A tryptophan, one residue from the end of the chain, lends its large indole ring to this site on a DUF952 domain-containing protein from Streptomyces. The site also takes in a leucine-rich helix and loops bearing aspartates and arginines.

The target sequence: MIFHVVPLDDWLLAPDRPYSPRVLAEDGFIPCTADEQHALAVADTRFRAAVGPVMALMIDEQRLDARVRWEPAPLIYGRVNRSAVAGMLEVRRDAEGRALALALWS

The starting binder, an antibody Fv: VH: EVQLLESGPELVRLGASVKVSCKASGYKLTYVLIYWVKQSHGKSLEWIGYIFSYRDRTSYNQKFKGKATLTVDKSSSTAFMHLNSLTSEDSAVYYCARSSNPAIAAQIFEYWGQGTSVTVSS VL: DIVMTQAAPSVPVTPGESVSISCRSSKSLDEEDYGDELYWFLQRPGQSPQLLIYRVSNRKSGVPDRFSGSGSGTAFTLRISKVEAEDVGVYYCMQNLVGPNTFGGGTKLDVK

Computed backbone of the complex, before any changes:
């Protein structure tokens, strides 16, 4: 299980199509984390100013069409087929946008 | 089981408008994504667009911008398509279709309504 | 828009025989390290379309094993082995790579 931090608005921008964030076009890959603790840290450092909900996608590498390389964190080299997402966690944030916890999104 | 129930057949005059409904039943989803598809008699299927209940986002085939307007009523789980300024070329069967779950692992066009026949007469 | 072409408008078949239905796209549906976004639907006489195959080769739950999909890039095939009378109808391919979604013109399976 690998994790990708994304604003909900971006994840749901084209909900019927493979996920293709700007970072994929710009950098050639989608950055992920190996566990929830590192996902929370990414949310806290890179998504403090995000407006609206911030999510951590739970991605099953075995269901993912695109290749994953570990350098040392997992990087997805392609778009994410939505069938590879096993679940989502919401980043609980305080009024300043600090990432406090991950909670199962329902 | 999931069902999409569309409104009944419509016979309408040239230049008039019509509103087709598509009611989803059988389960709860946080968000709903409804596609609309046109099938003219003896012809293939044309994608009109979708309405997504998340922030009422829409996407239209450029061919149908200005012709079709898509809306959704979340409380009744009912999507609507409004067709304006009807011509004989708008006579067709109109289908709604739905994904299973757009927020997690959606399978697109998984469920289809029974179709609504729209006939435009002079 | 990506144009989807089904060159055969009709294919005659005898029950028990196998048949293949072809679909071509005007643009490659391949992506580096990602599966093609090609779908197959069946519309039986007097019925709504129903999903058969998603992302080239994956059968929807409840679709018999005699239906199989294959292909890549610009060329795709739906194969029906041992055709049964219930398989009669029009088969459509569709792409979901680039909006708007576009359908092929359909291929009628004419079961003799």
């Amino acid at each position: 299980m690998i994790f990708h931090v994304v604003p909900l608005d971006d994840w749901l921008l084209a909900p019927d199509r493979p996920y293709s964030p700007r970072v994929l076009a710009e950098d050639g890959f989608i950055p992920c984390t190996a566990d929830e603790q590192h996902a929370l840290a990414v949310a806290d450092t890179r998504f403090r100013a995000a407006v609206g909900p911030v999510m951590a996608l739970m991605i099953d590498e075995q269901r993912l069409d695109a290749r994953v390389r570990w350098e040392p964190a997992p990087l997805i080299y392609g778009r994410v087929n939505r069938s590879a997402v096993a679940g989502m966690l919401e980043v609980r944030r305080d009024a300043e946008g600090r990432a406090l916890a991950l909670a199962l999104w329902s | 089981e999931v069902q999409l129930l569309e409104s009944g057949p419509e016979l309408v005059r040239l230049g008039a408008s019509v509103k087709v409904s598509c009611k989803a039943s059988g389960y709860k989803l946080t968000y709903v994504l409804i596609y609309w598809v046109k099938q003219s008699h003896g012809k293939s299927l044309e994608w009109i667009g979708y309405i997504f209940s998340y922030r009422d986002r829409t996407s239209y085939n450029q061919k149908f911008k200005g012709k079709a307007t898509l809306t959704v009523d979340k409380s009744s789980s009912t999507a609507f398509m409004h067709l304006n300024s009807l011509t004989s070329e708008d006579s067709a069967v109109y289908y709604c279709a739905r994904s299973s779950n757009p927020a997690i692992a959606a399978q697109i066009f998984e469920y289809w309504g029974q179709g609504t026949s729209v006939t435009v007469s002079s | 828009d990506i144009v989807m072409t089904q060159a055969a408008p009709s294919v005659p078949v005898t029950p028990g025989e196998s048949v293949s239905i072809s679909c071509r796209s005007s643009k490659s549906l391949d992506e580096e390290d990602y599966g093609d976004e090609l779908y197959w639907f069946l519309q039986r006489p007097g019925q709504s379309p129903q999903l058969l195959i998603y992302r080239v080769s994956n059968r929807k739950s409840g679709v018999p094993d005699r239906f199989s999909g294959s292909g890549s890039g610009t060329a795709f095939t739906l194969r029906i082995s041992k055709v049964e009378a219930e398989d009669v109808g029009v088969y459509y391919c569709m792409q979901n790579l680039v909006g708007p979604n576009t359908f092929g013109g359909g291929t009628k399976l004419d079961v003799k």

Numbering is sequential along each chain, not by an antibody scheme. Every structure and every verdict on binding here comes from computation, not experiment.

In round 1, heavy-chain A103->L makes computed binding go up and is kept. The starting design cannot be placed reliably on the target, whereas this variant can. Its CDR-H3 leucine lies against target L12, M88 and W105, and its backbone hydrogen-bonds to target W11. The longer side chain probably fills a hydrophobic patch that alanine cannot span.

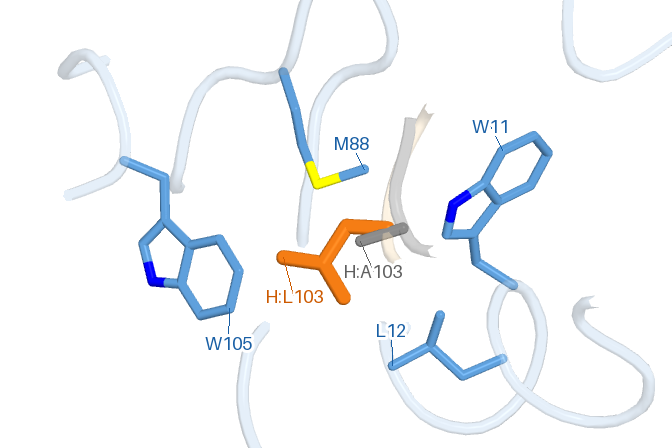
Heavy-chain A103->L, with the old side chain in gray, the new one in orange, and target W11, L12, M88 and W105 in blue. These views use one predicted model apiece and draw its polar contacts as dashes; the description keeps to bonds found in a majority of the models.

Round 2, heavy-chain F52->L, is predicted to be beneficial and carries forward. In CDR-H2, phenylalanine touches target L12 and P15, while leucine keeps only L12. Meanwhile, heavy-chain T30 gains contact with target W105 and a hydrogen bond to the backbone of target S106, so the smaller residue may help by letting the antibody settle differently.

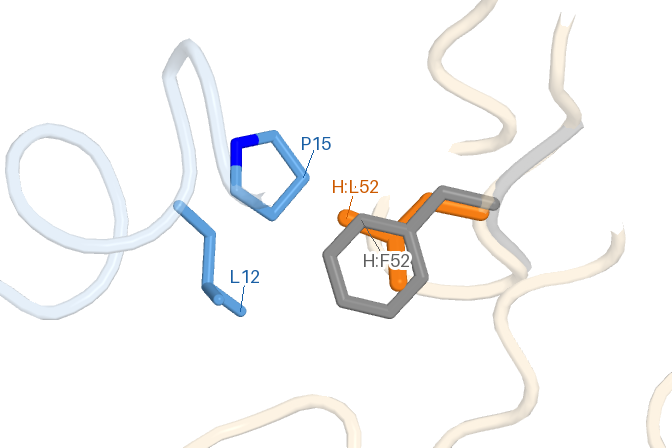
Heavy-chain F52->L beside target L12 and P15.

With light-chain E37->R in round 3, computed binding goes down sharply, and the substitution is dropped. This CDR-L1 glutamate has no lasting contact with the target, yet reversing its charge leaves the complex without a dependable model. The contacts do not explain why.

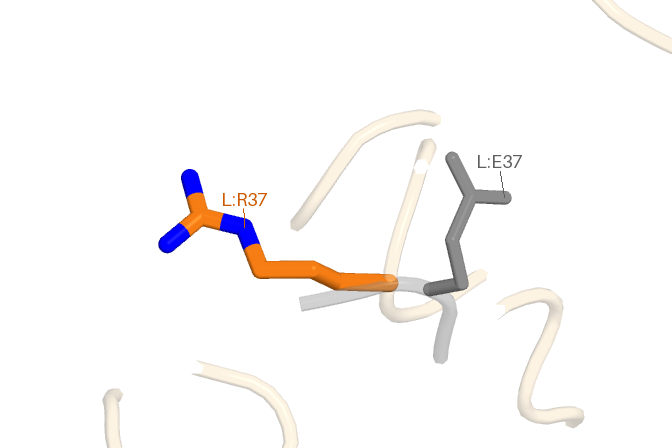
Light-chain E37->R, with no target residue near enough to draw.

Round 4 tries light-chain P100->W, which is predicted to be neutral and is not kept. Proline and tryptophan alike only graze target R17 from CDR-L3, so the added bulk appears to find nothing to grip.

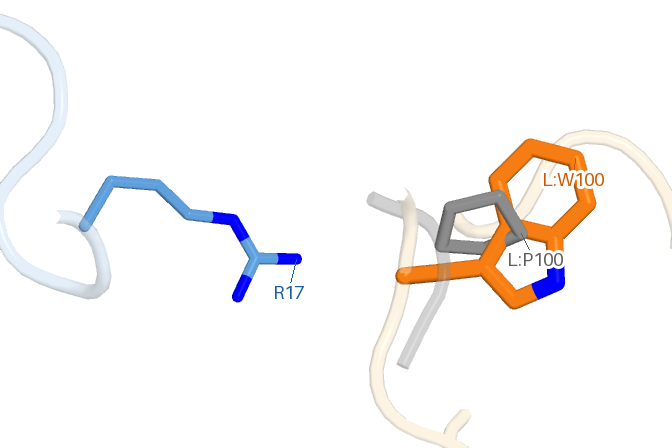
Light-chain P100->W near target R17.

Heavy-chain R57->P, in round 5, is predicted to be strongly deleterious, so arginine stays. From CDR-H2 it forms a salt bridge with target D9, hydrogen-bonds to the backbone of target D9 and L12, and rests against target L13. Proline, with no charge or hydrogen-bond donor, retains none of this. Heavy-chain T30 also loses its contacts, and heavy-chain A106 leaves target S83.

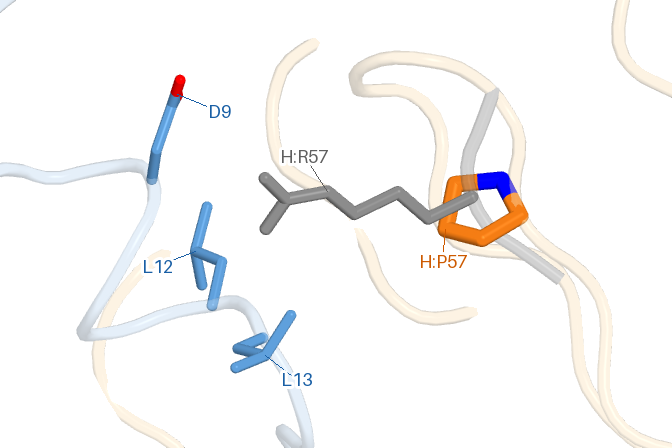
Heavy-chain R57->P with target D9, L12 and L13.

Round 6 brings heavy-chain P102->V/A105->G, and computed binding goes up; both CDR-H3 substitutions are kept. Valine packs against target L12 and P15, where proline only brushes L12. Glycine gives up alanine's faint touch on target P15 and R82. Heavy-chain Y31, L33 and I104 pick up target L12, D16 and G87, respectively, while heavy-chain T30 and Y50 lose contacts. Better packing or a freer loop could be responsible, and neither substitution is tested alone.

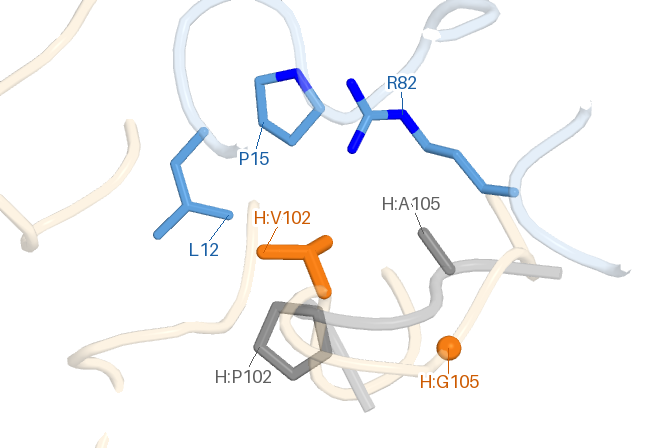
Heavy-chain P102->V/A105->G with target L12, P15 and R82.

In round 7, light-chain E31->Y sends computed binding down steeply and is discarded. Tyrosine still lies against target R79 but cannot replace the CDR-L1 glutamate's salt bridge. Light-chain D33 also loses its salt bridge and hydrogen bond to that arginine, and light-chain R55 its hydrogen bond to target S83. Charge pairing seems to matter here beyond simple contact.

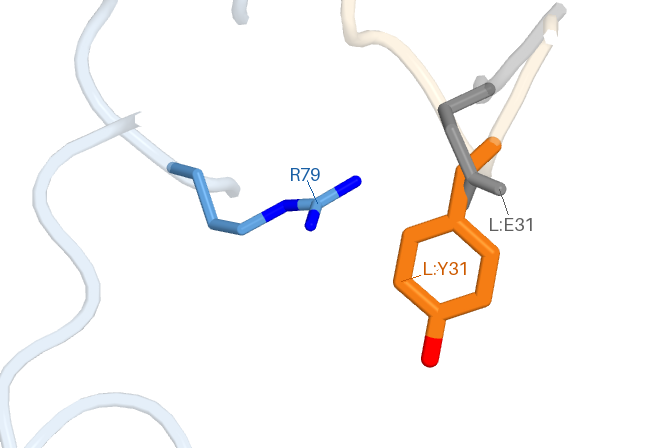
Light-chain E31->Y beside target R79.

Round 8, heavy-chain Y50->G, leaves computed binding about level, and the best design so far stands. Removing the CDR-H2 ring ends its contact with target D16, but heavy-chain Y35 now touches that residue and may compensate.

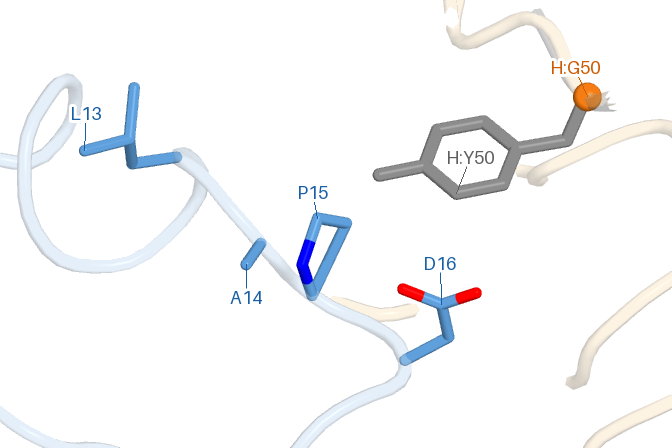
Heavy-chain Y50->G with target L13, A14, P15 and D16.

Light-chain Y34->F/G35->K/E37->R, in round 9, is predicted to be beneficial, and all three CDR-L1 substitutions carry forward. Phenylalanine keeps tyrosine's packing against target P18 and N81. Lysine preserves glycine's backbone hydrogen bond to target D65 and adds packing there, while arginine makes no persistent contact. On target R17, a hydrogen bond from the light-chain L97 backbone replaces one from light-chain N101. Heavy-chain Y50 and L103 regain target P15 and L12, respectively.

Notice that E37->R is the substitution rejected in round 3. Its effect seems to depend on its surroundings, though this round cannot tell us whether it now helps or is merely tolerated.

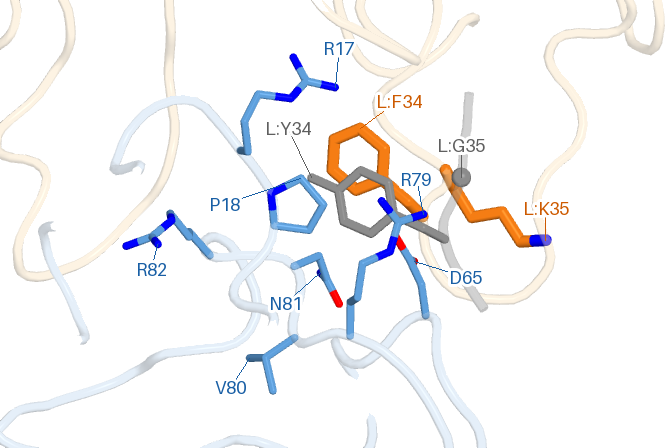
Light-chain Y34->F/G35->K among target residues including P18, D65, R79 and N81.

Round 10 combines heavy-chain L52->K with light-chain D33->A/N96->S, and computed binding goes far down. None is kept, and the variant has no reliable placement, so only the old contacts offer clues. Heavy-chain L52 sits against nonpolar target L12 and P15, an awkward place for a charge. Light-chain D33 holds target R79 through a salt bridge and a hydrogen bond, and light-chain N96, in CDR-L3, hydrogen-bonds to target R17. Disturbing any of these could be costly.

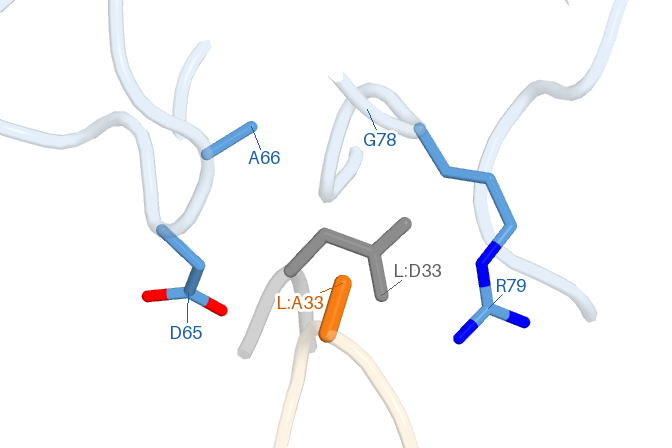
Light-chain D33->A, laid onto the earlier design's pose, with target D65, A66, G78 and R79.

Round 11 pairs heavy-chain L103->M with light-chain V98->E; computed binding goes up, and both are adopted. Methionine retains leucine's contacts and also reaches target L8, while heavy-chain Y31 gains target W105. The CDR-L3 glutamate, like valine before it, only skims target R17. The contacts point toward the flexible methionine, but its contribution is not isolated.

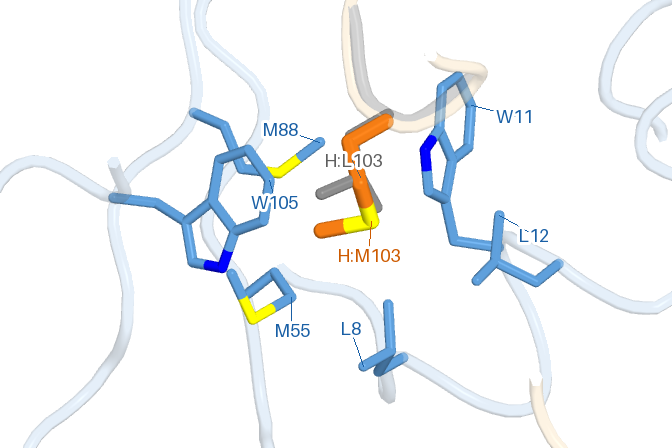
Heavy-chain L103->M with target L8, W11, L12, M55, M88 and W105.

In round 12, heavy-chain Y54->N is predicted to be highly deleterious and is rejected. The CDR-H2 tyrosine covers target L8, D9 and L12 and hydrogen-bonds to D9. Asparagine can form hydrogen bonds too, but is presumably too short here, and makes no stable contact. Heavy-chain Y50 and R57 lose packing as well.

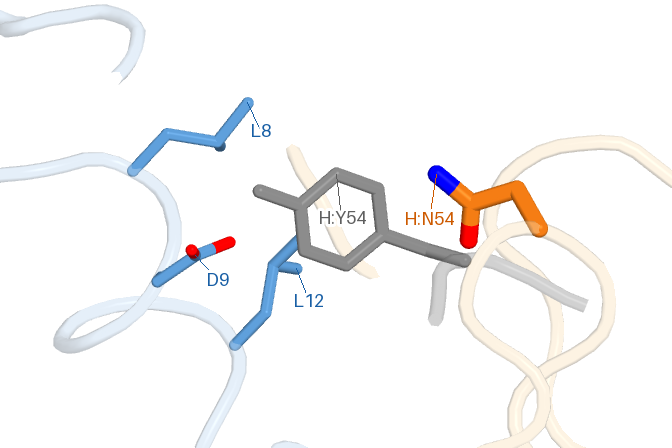
Heavy-chain Y54->N with target L8, D9 and L12.

Heavy-chain Y54->E/R55->K, in round 13, takes computed binding a long way down, and neither is retained. Lysine keeps arginine's salt bridge to target D9 and touches target L12. Glutamate loses all of tyrosine's contacts and may be repelled by that aspartate. Heavy-chain Y50, L52 and R57 also shed packing. Given round 12, the missing ring is the likeliest cause.

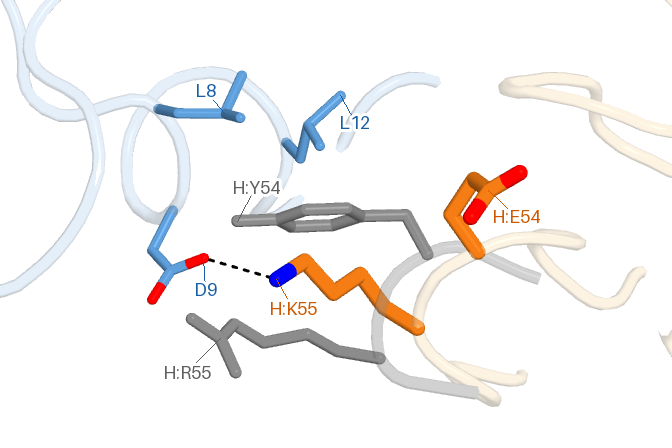
Heavy-chain Y54->E/R55->K with target L8, D9 and L12.

Round 14, heavy-chain V102->I/A106->Q with light-chain N96->W, is predicted to be deleterious and is set aside. Isoleucine adds contact with target L12. Glutamine, also in CDR-H3, trades target S83 for a hydrogen bond to the backbone of target P15. Tryptophan engages target D16 but loses asparagine's side-chain hydrogen bond to target R17. Heavy-chain I104 and G105 gain contacts, yet hydrogen bonds disappear between heavy-chain Y50 and target D16, and between heavy-chain M103 and target W11. The new contacts apparently do not repay those displaced.

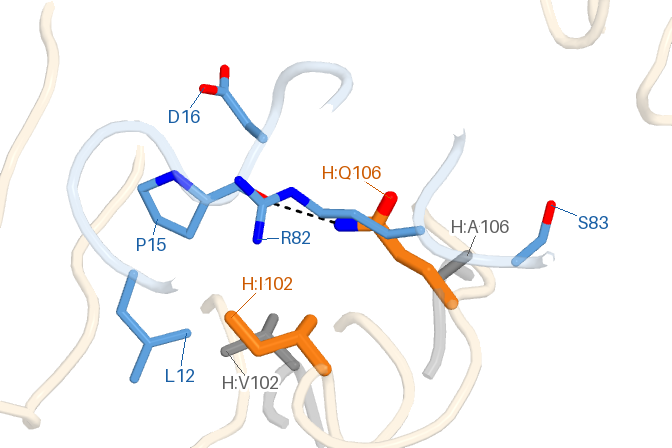
Heavy-chain V102->I/A106->Q with target L12, P15, D16, R82 and S83.

With heavy-chain R57->F/N101->Y in round 15, computed binding goes down markedly, and the pair is dropped. Phenylalanine still meets target L12 and L13 but cannot supply arginine's hydrogen bonds to the helix backbone, a loss shared with proline in round 5. In CDR-H3, tyrosine lacks even asparagine's slight touch on target W105. That loop's contacts also shift: heavy-chain V102 takes over the hydrogen bond to target W11 from heavy-chain M103, which leaves target L8. Either substitution could contribute.

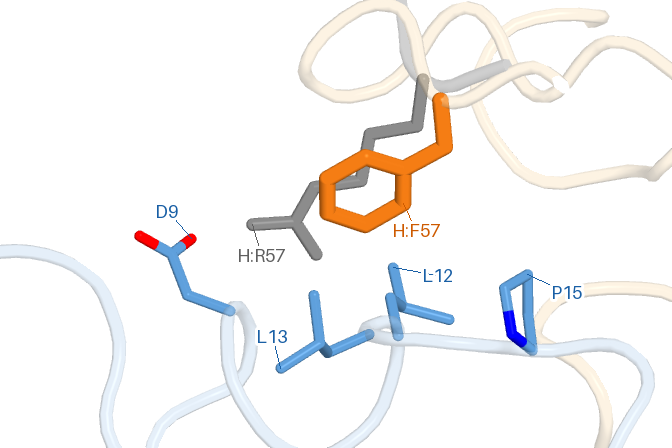
Heavy-chain R57->F with target D9, L12, L13 and P15.

Round 16 tests heavy-chain I104->L, which is predicted to be neutral, so isoleucine remains. Both isomers lie against target G87 and M88 from CDR-H3. Leucine adds target W105, but heavy-chain M103 loses its hydrogen bond to target W11, and the effects may cancel.

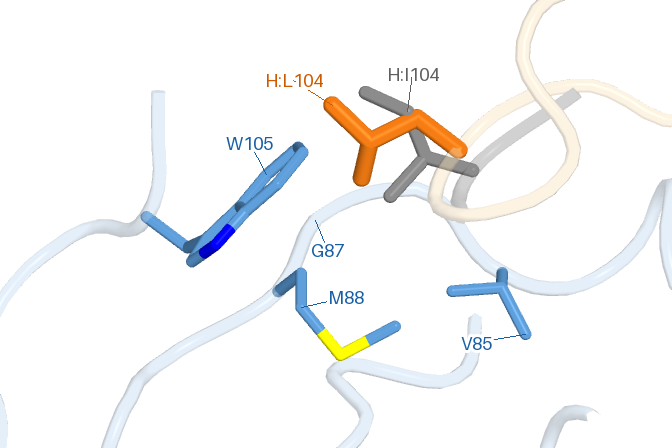
Heavy-chain I104->L with target V85, G87, M88 and W105.

The best design overall comes from round 11, with a confidently modelled interface and predicted binding far above the start. It carries heavy-chain F52->L/P102->V/A103->M/A105->G and light-chain Y34->F/G35->K/E37->R/V98->E.

Its sequence: VH: EVQLLESGPELVRLGASVKVSCKASGYKLTYVLIYWVKQSHGKSLEWIGYILSYRDRTSYNQKFKGKATLTVDKSSSTAFMHLNSLTSEDSAVYYCARSSNVMIGAQIFEYWGQGTSVTVSS VL: DIVMTQAAPSVPVTPGESVSISCRSSKSLDEEDFKDRLYWFLQRPGQSPQLLIYRVSNRKSGVPDRFSGSGSGTAFTLRISKVEAEDVGVYYCMQNLEGPNTFGGGTKLDVK

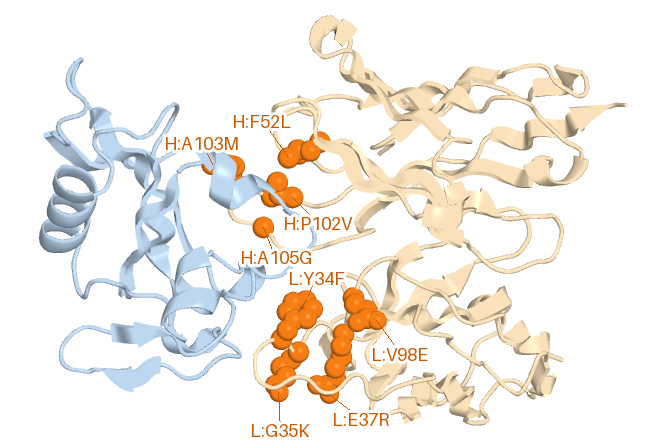
The whole final complex, with the target in pale blue, the binder in pale orange, and side chains that differ from the start as orange spheres.

For this target, the predictions favor a hydrophobic center with specific polar partners around it. Heavy-chain position 103 suits a long nonpolar side chain, leucine or methionine, against target L12, M88 and W105, supported by aliphatic residues at heavy-chain 52, 102 and 104. Along the helix bearing target D9, the favored heavy-chain residues are tyrosine at 54, a positive charge at 55, and arginine at 57 to bond to the backbone. On the light chain, they are acidic residues at 31 and 33 facing target R79, an aromatic ring at 34 against target P18, and asparagine at 96 for target R17, although of these only position 31 is tested alone.

The predictions show little to gain from added bulk at light-chain 100 or an isomer swap at heavy-chain 104. They argue against replacing the ring at heavy-chain 54 with a smaller polar group, removing the hydrogen-bond donors at heavy-chain 57, or neutralizing the acids that meet target R79.